Minibinder replacements against peptidoglycan-associated lipoprotein

An exposed tyrosine near the start of a helix marks this site on bacterial peptidoglycan-associated lipoprotein. Small and aliphatic side chains lie between glutamates on the same helix, and the open edge of a β-strand runs alongside. The binder is a 69-residue minibinder. Every structure and every effect on binding described here is predicted by computation, not measured.

Target sequence: MILRKPLLRKLLIPGMLFLGACGCNKSAVVAPTLAPPPPAVIHPSLGDVFFDFDKSELRADAVEQLKTNANWLGENAGRKVIIEGHCDERGTNEYNLALGERRANSAKNYIVNLGVEPVRLKTVSYGEEKPFAEGHNEEAWSQNRRAHFVAE

Starting binder sequence: MDEDSTIMVLKDGTELEVLRVDYEKNTLIVRDLKDGTEFEFRFSPEGSKDSAELRNLETGEIISPYKPV

Predicted complex (target, then binder):
Amino acid sequence: MILRKPLLRKLLIPGMLFLGACGCNKSAVVAPTLAPPPPAVIHPSLGDVFFDFDKSELRADAVEQLKTNANWLGENAGRKVIIEGHCDERGTNEYNLALGERRANSAKNYIVNLGVEPVRLKTVSYGEEKPFAEGHNEEAWSQNRRAHFVAE
Amino acid sequence: MDEDSTIMVLKDGTELEVLRVDYEKNTLIVRDLKDGTEFEFRFSPEGSKDSAELRNLETGEIISPYKPV
Repeated sequence: MILRKPLLRKLLIPGMLFLGACGCNKSAVVAPTLAPPPPAVIHPSLGDVFFDFDKSELRADAVEQLKTNANWLGENAGRKVIIEGHCDERGTNEYNLALGERRANSAKNYIVNLGVEPVRLKTVSYGEEKPFAEGHNEEAWSQNRRAHFVAE
Repeated sequence: MDEDSTIMVLKDGTELEVLRVDYEKNTLIVRDLKDGTEFEFRFSPEGSKDSAELRNLETGEIISPYKPV
């Protein structure tokens, strides 16, 4: 009695082809070209930078804002800035404290690489504890994912 | 205070200086700025609201800063 041969082959083929053909091709959905950043009030001289979910990597718009922030620091010698790391509510408080730390340091390191003395930049993480926008939706969450700049 | 260190601010206002981060082990070594006590701080990457624990490095005591009162 030989039961093992035909059933396994049939099960593998249909599911794999259908899933692949579905093409959950989110790369084709790179609709960020259609999703504007928060309404760009003219790049503030010392403005905040924003992050994608679960990321501490600097987006292209964040890099442009950090160049503007570095220019502010160059024009305001002797001034210091606090960089506050913030997260949306998803995840444990502890995970988001660590993510906020990472976000604040990503921003700091970029500004230091532009020539600002590290001693002028302090970093703080609030994790998810100080939301900028209330709500359980992407509109609020995207506002909460930021490195917030405070001049001392 | 070390200017290269990030400060983590807890819900109750407690300030912890980050001394070391190990993202592979999901751990931090932190120091309470008030009394200098050092803790190991573990965190979950999966988005669970389960509390992580602070482990006092000197005594081994485990504290959960997010347990309900």

At the start, I7 and V9 in the binder's first strand pair backbone to backbone with target T123 and S125. Binder M8, F41, F43 and A52 cover the target helix from E94 to A98, while binder T6 and Y23 meet it further along, around E101. Each step makes one or more replacements in the working design, the best one so far, and is compared with it.

Step 1 is S44P, in a binder loop where the serine only grazes target T92 and Y95. The variant ranks lower, and the starting design stays. No reliable pose emerges, so there are no new contacts to read. Proline restricts the backbone and lacks an amide hydrogen, which may deny the loop a shape it needs.

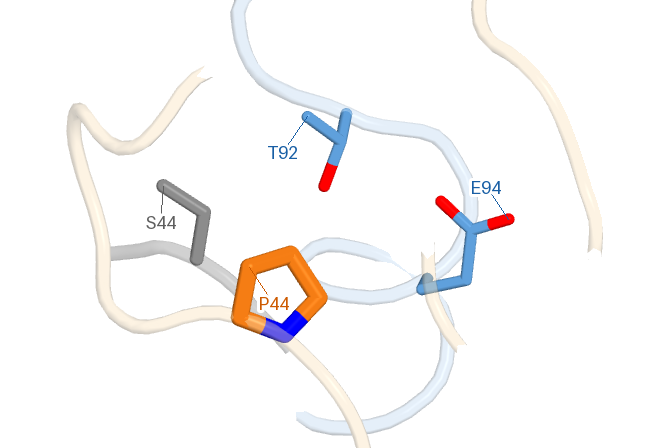
S44P with target T92 and E94, in the close-up colours of gray for the old side chain, orange for the new and blue for target residues. Dashes in these pictures mark polar contacts in a single prediction; some don't hold up in repeat predictions, and the text doesn't count them.

Step 2 combines D4N and L10Y. Binder D4, in the N-terminal loop, brushes target K108 and P118, and L10, in the first strand, just reaches target L97. Predicted binding is improved, and this becomes the working design. Y10 rests against target L97, while N4 adds faint contacts with target V119 and L121. The pose shifts, giving backbone hydrogen bonds from binder K11 to target E129 and from binder K49 to target T92, although binder F43 leaves target E94 and binder P45 leaves target Y95. Better coverage of L97 by the ring is a plausible cause, but the two replacements cannot be separated.

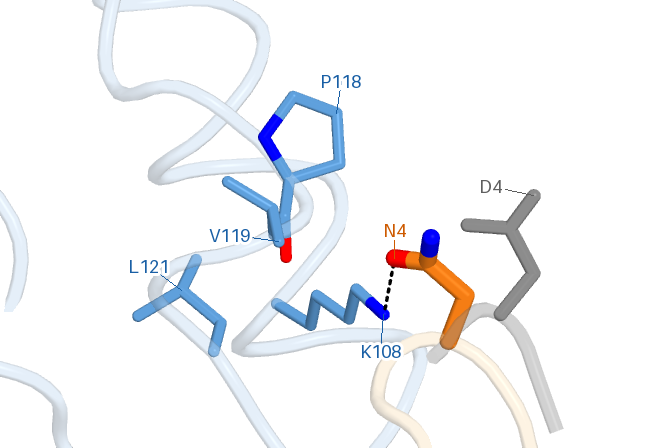
D4N with target K108, P118, V119 and L121.

Step 3 makes F41P, F43L and S51R together. In the binder's fourth strand, F41 lies against target E94 and F43 against target Y95 and A98; loop residue S51 lightly touches target T92. Predicted affinity is far lower, and none of the three is kept. The model cannot place the binder with confidence. A proline within a strand is the natural suspect, since it interrupts sheet hydrogen bonding, though the other replacements may contribute.

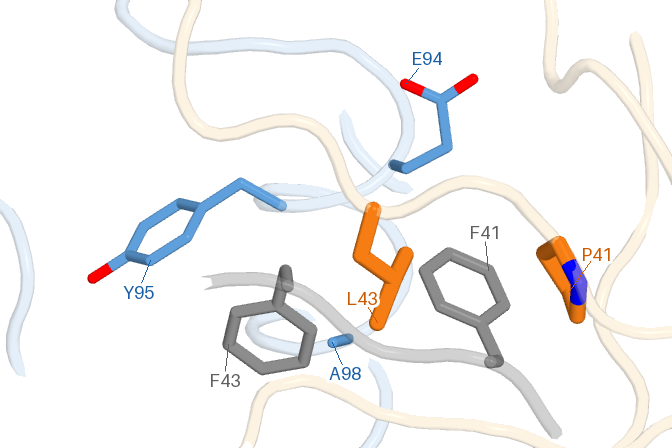
F43L and F41P with target E94, Y95 and A98.

Step 4, Y23H, changes a loop tyrosine that hydrogen-bonds to target E101 and holds target R102 through packing and a backbone hydrogen bond. The ranking is about the same, so Y23 stays. Histidine makes no lasting contact with the target, and binder M8 loses target A98. The tyrosine's contacts apparently contribute less than the structure suggests.

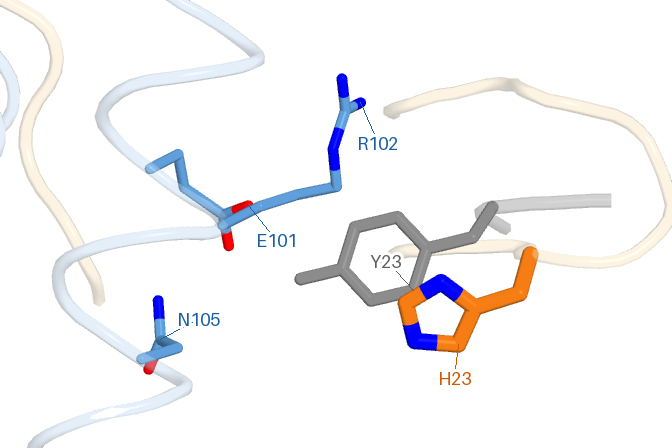
Y23H with target E101, R102 and N105.

Step 5 brings M8L, F43Y and E46K. Binder M8, in the first strand, touches target L97, A98 and E101; F43 touches target Y95 and A98; loop residue E46 has no steady partner. The variant ranks higher, and all three are carried forward. L8 keeps target L97 and E101, Y43 adds target E94, and K46 reaches target D54 and Y95, while binder K49 loses its hold on target G91, T92 and Y95. Lysine may suit the acidic D54 better than glutamate does, but this step credits no single replacement.

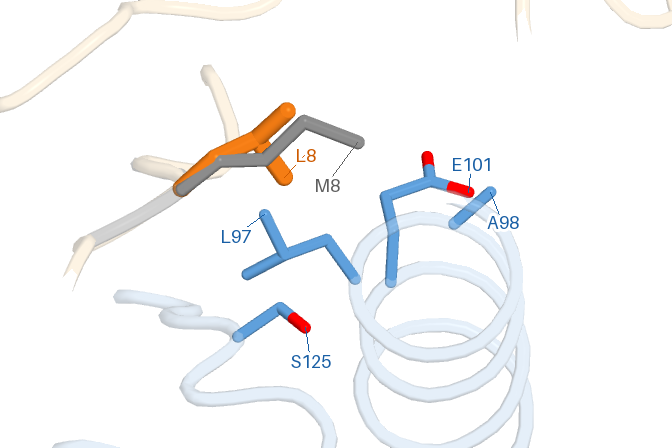
M8L with target L97, A98, E101 and S125.

Step 6 is V9F, in the first strand, where valine pairs with the backbone of target S125 and leans on target Y126. Predicted binding is essentially unchanged, and V9 remains. Phenylalanine preserves both contacts and adds target V124. Binder Y10 gains target E94, while binder K11 loses its backbone bond to target E129. This position probably works mainly through its backbone, which either residue supplies.

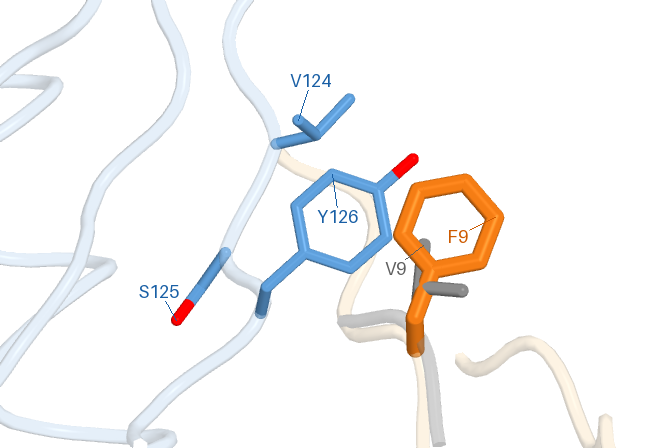
V9F with target V124, S125 and Y126.

Step 7 tries F41L, replacing the fourth-strand ring that sits against target E94. Predicted affinity is higher, and L41 joins the working design. Leucine hardly reaches E94, and binder L8 loses target E101, so the contacts do not explain the gain. A smaller side chain may ease crowding beside the glutamate. The result also suggests that losing this ring is not in itself the trouble in step 3.

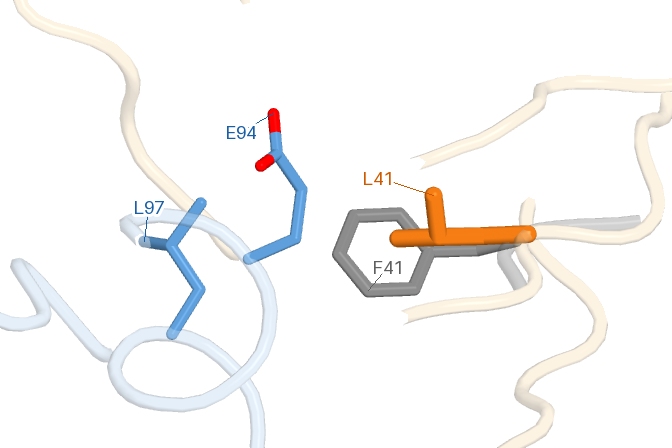
F41L with target E94 and L97.

Step 8, K46D, reverses the charge of a loop residue that now lies against target F53, D54 and Y95. The variant ranks about level with the working design and is set aside. Aspartate has no steady contact. Elsewhere binder L28 meets target A98, binder S44 meets target Y95, and binder Y43 trades packing on target E94 for a hydrogen bond to target R102. These adjustments may compensate, and a positive charge at 46 appears dispensable.

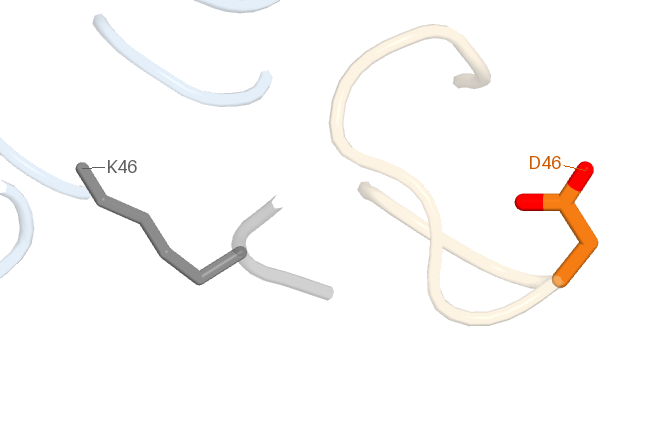
K46D, with the old binder laid onto the new pose and no target residue near enough to draw.

Step 9 is P65E, in the binder's C-terminal loop, where proline presses on target E94. Predicted binding is improved, and E65 is adopted. The glutamate only skims E94, but binder Y10 now hydrogen-bonds to that residue, and binder L8 and Y23 settle against target E101. Binder Y43 loses E94, and binder K46 loses target F53 and D54. Two glutamates should not attract, so the benefit more likely comes from removing proline and letting its neighbours adjust.

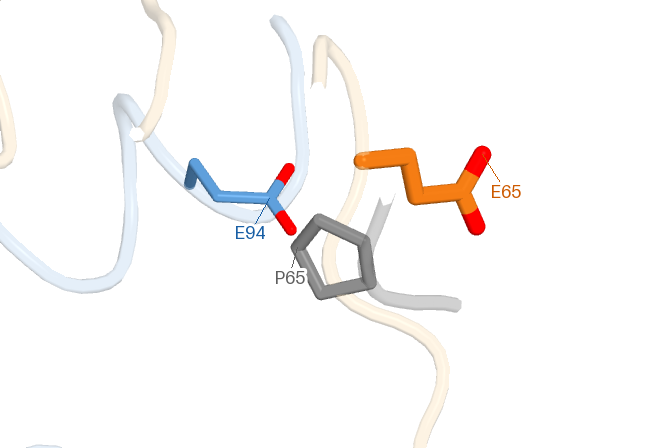
P65E with target E94.

Step 10 makes L28M in the third strand, where leucine contacts target A98 and E101. The variant ranks lower, so L28 stays. Methionine touches the same residues, leaving the drop unexplained by contacts. Its longer, more flexible chain may fit the space less snugly.

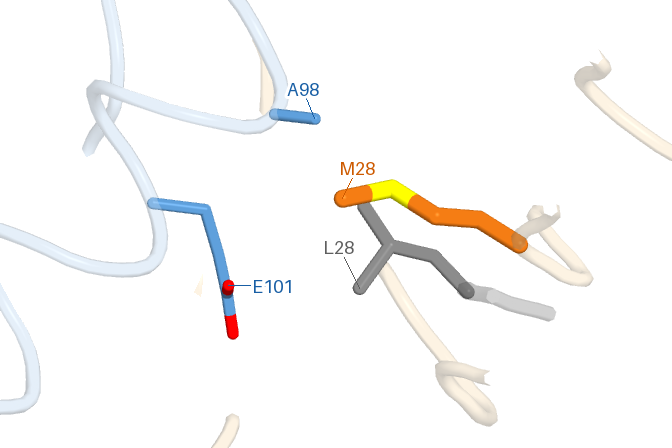
L28M with target A98 and E101.

Step 11 is V18M, at a second-strand valine in marginal contact with target E101. Predicted binding is sharply reduced, and the replacement is dropped. Methionine packs against E101 and binder K46 contacts target D54 and Y95, but binder Y43 loses a hydrogen bond to target R102. These changes hardly account for so large a fall. The β-branched valine may support the binder's sheet in a space too tight for methionine.

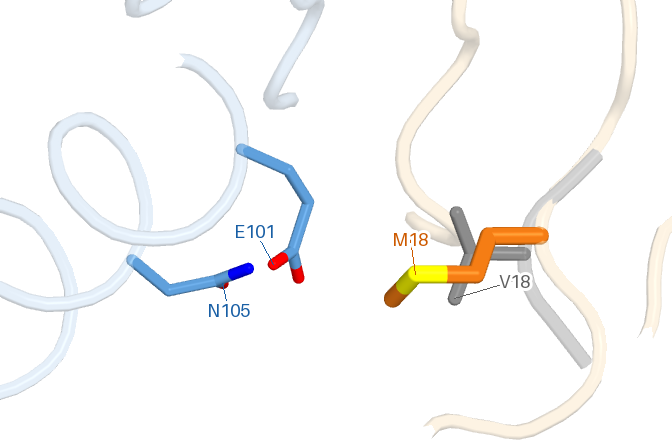
V18M with target E101 and N105.

Step 12, D2N, removes a charge near the binder's N-terminus, where aspartate brushes target V119. Predicted affinity is about the same, and D2 is retained. Asparagine finds no steady partner, consistent with a peripheral position that contributes little.

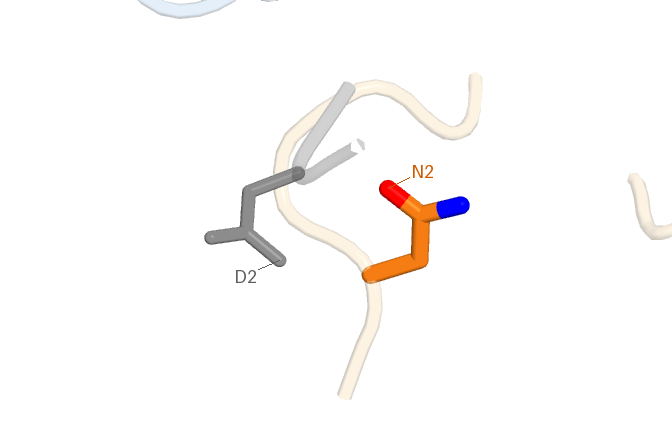
D2N, with the old binder laid onto the new pose and no target residue close enough to show.

Step 13 is D50L, in a binder loop where aspartate makes only slight contact with target G91 and T92. The variant ranks higher and becomes the working design. Leucine nestles against target F53, G91 and Y95, and its backbone hydrogen-bonds to that of target T92. The likely reason is that this aromatic patch suits a nonpolar side chain, whereas a carboxylate would have to shed water to enter it.

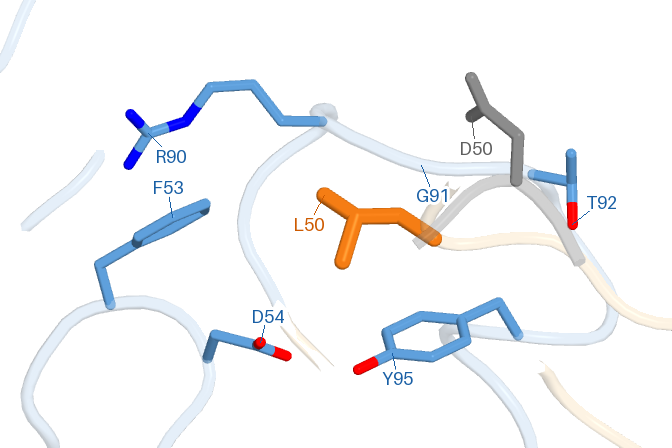
D50L with target F53, D54, R90, G91, T92 and Y95.

Step 14 pairs T6S with Y10W. Binder T6, just before the first strand, touches target E101, T123 and V124 and hydrogen-bonds to target N105 and T123. Y10 lies on target E94 and L97 and hydrogen-bonds to E94. Predicted affinity is lower, and neither replacement is kept. S6 retains only the bond to T123, and W10 only the packing on L97. Binder S5 gains a backbone bond to target T123, while binder K11 loses its own to target E129. Losing the threonine methyl, the tyrosine hydroxyl or both could be responsible.

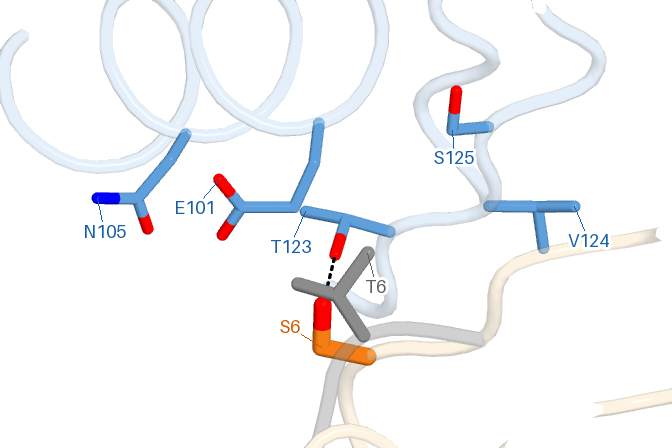
T6S with target E101, N105, T123, V124 and S125.

Step 15 makes L8P in the first strand, where leucine contacts target L97 and E101. The variant ranks far lower, and L8 stays. No dependable pose is found. Position 8 lies between the binder residues that pair with the target strand, so proline probably distorts that pairing as well as removing the leucine's packing.

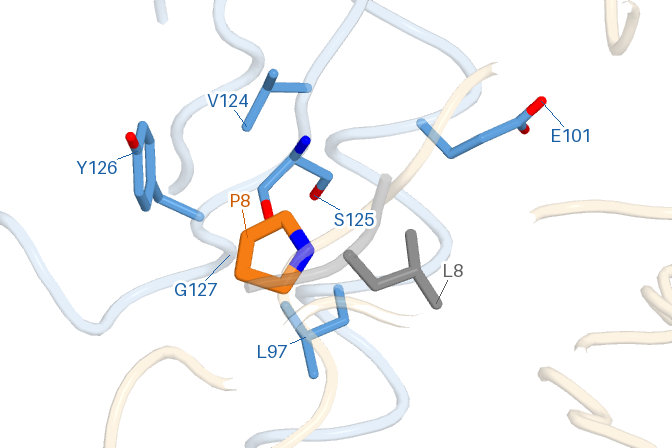
L8P, with the variant laid onto the earlier design's pose, beside target L97, E101, V124, S125, Y126 and G127.

Step 16 is Y43I. This fourth-strand tyrosine rests on target Y95 and A98 and hydrogen-bonds to target R102. Predicted binding is roughly unchanged, so the working design keeps Y43. Isoleucine holds Y95 and A98 without the hydrogen bond. Binder L41 gains target E94, while binder Y23 loses packing on target E101 and binder L50 on target G91. Nonpolar coverage of the helix seems to matter more here than the ring or its hydroxyl.

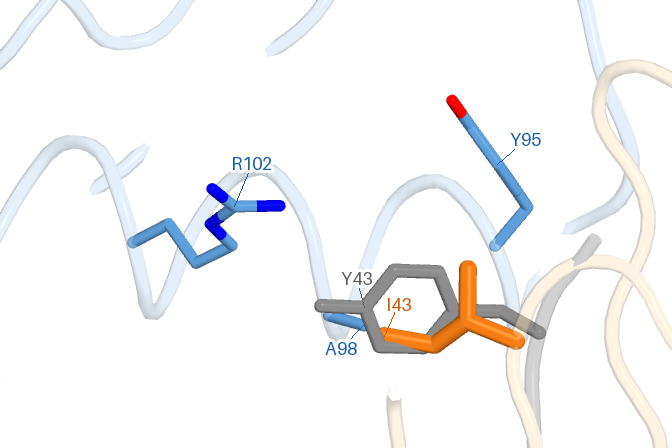
Y43I with target Y95, A98 and R102.

Step 17, E65R, reverses the charge of the loop residue that skims target E94. The ranking hardly moves, and E65 remains. Arginine forms a salt bridge with E94, and binder L41 and Y43 also close in on it, but binder L50 loses target F53, G91 and the backbone bond to T92. Gains and losses may cancel. Similar results with opposite charges support the idea that step 9 owes its benefit to removing proline.

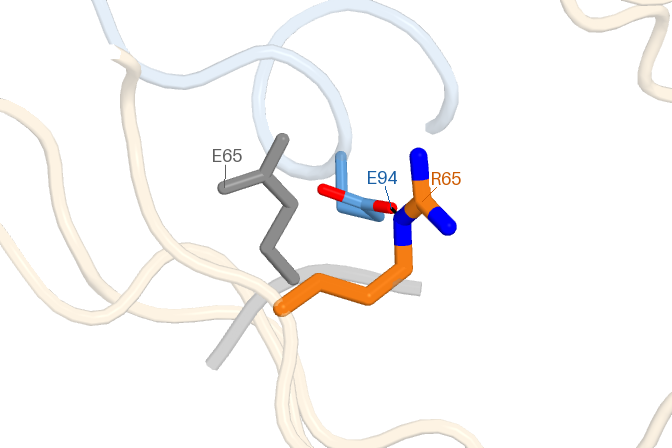
E65R with target E94.

Step 18 is A52V, in the fifth strand, where alanine sits against target E94 and Y95. Predicted binding is greatly reduced, and A52 stays. Valine touches the same pair and binder L41 gains target E94, but binder L50 loses target F53 and its backbone bond to T92. Step 17 tolerates similar losses, so they are unlikely to be the whole cause. The added methyl groups probably crowd a point of close approach to the helix.

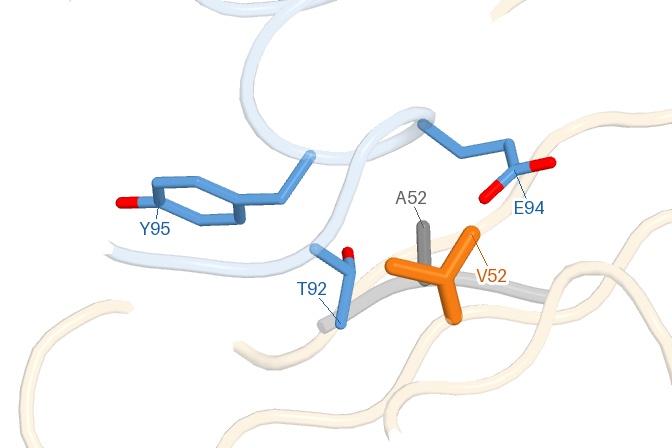
A52V with target T92, E94 and Y95.

The best design overall is the one from step 13, carrying D4N, M8L, L10Y, F41L, F43Y, E46K, D50L and P65E. It ranks far higher than the start, and its interface is predicted with confidence.

Final binder sequence: MDENSTILVYKDGTELEVLRVDYEKNTLIVRDLKDGTEFELRYSPKGSKLSAELRNLETGEIISEYKPV

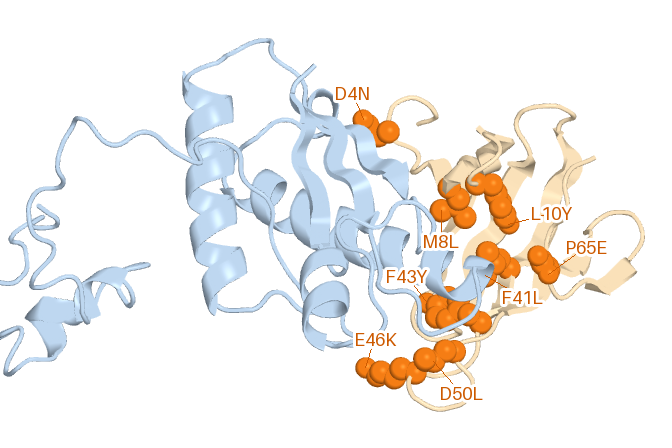
The whole final complex, with the target pale blue, the binder pale orange and side chains that differ from the start as orange spheres.

Against this target, the predictions favor a binder that pairs with the exposed strand and covers the neighbouring helix. Binder positions 7 and 9 supply backbone bonds to target T123 and S125, with valine or phenylalanine acceptable at 9. Around them, the favored set is threonine at 6 for target N105 and T123, leucine at 8 for target L97, and tyrosine at 10 for target L97 and E94, although these side chains are mostly judged in combination. Around target Y95, the predictions favor leucine at binder 50 reaching toward target F53, a largely nonpolar residue such as tyrosine or isoleucine at 43, and a small alanine at 52. Leucine is preferred to phenylalanine at binder 41, and either charge serves at 65 in place of proline.

The predictions disfavor proline at binder 8 and 44, and probably at 41, along with valine at 52 and methionine at 18 or 28. The replacements tried singly at binder 2, 23 and 46 make little difference, and an added salt bridge to target E94 brings no net gain. What they favor most is intact strand pairing and nonpolar side chains sized to the space available.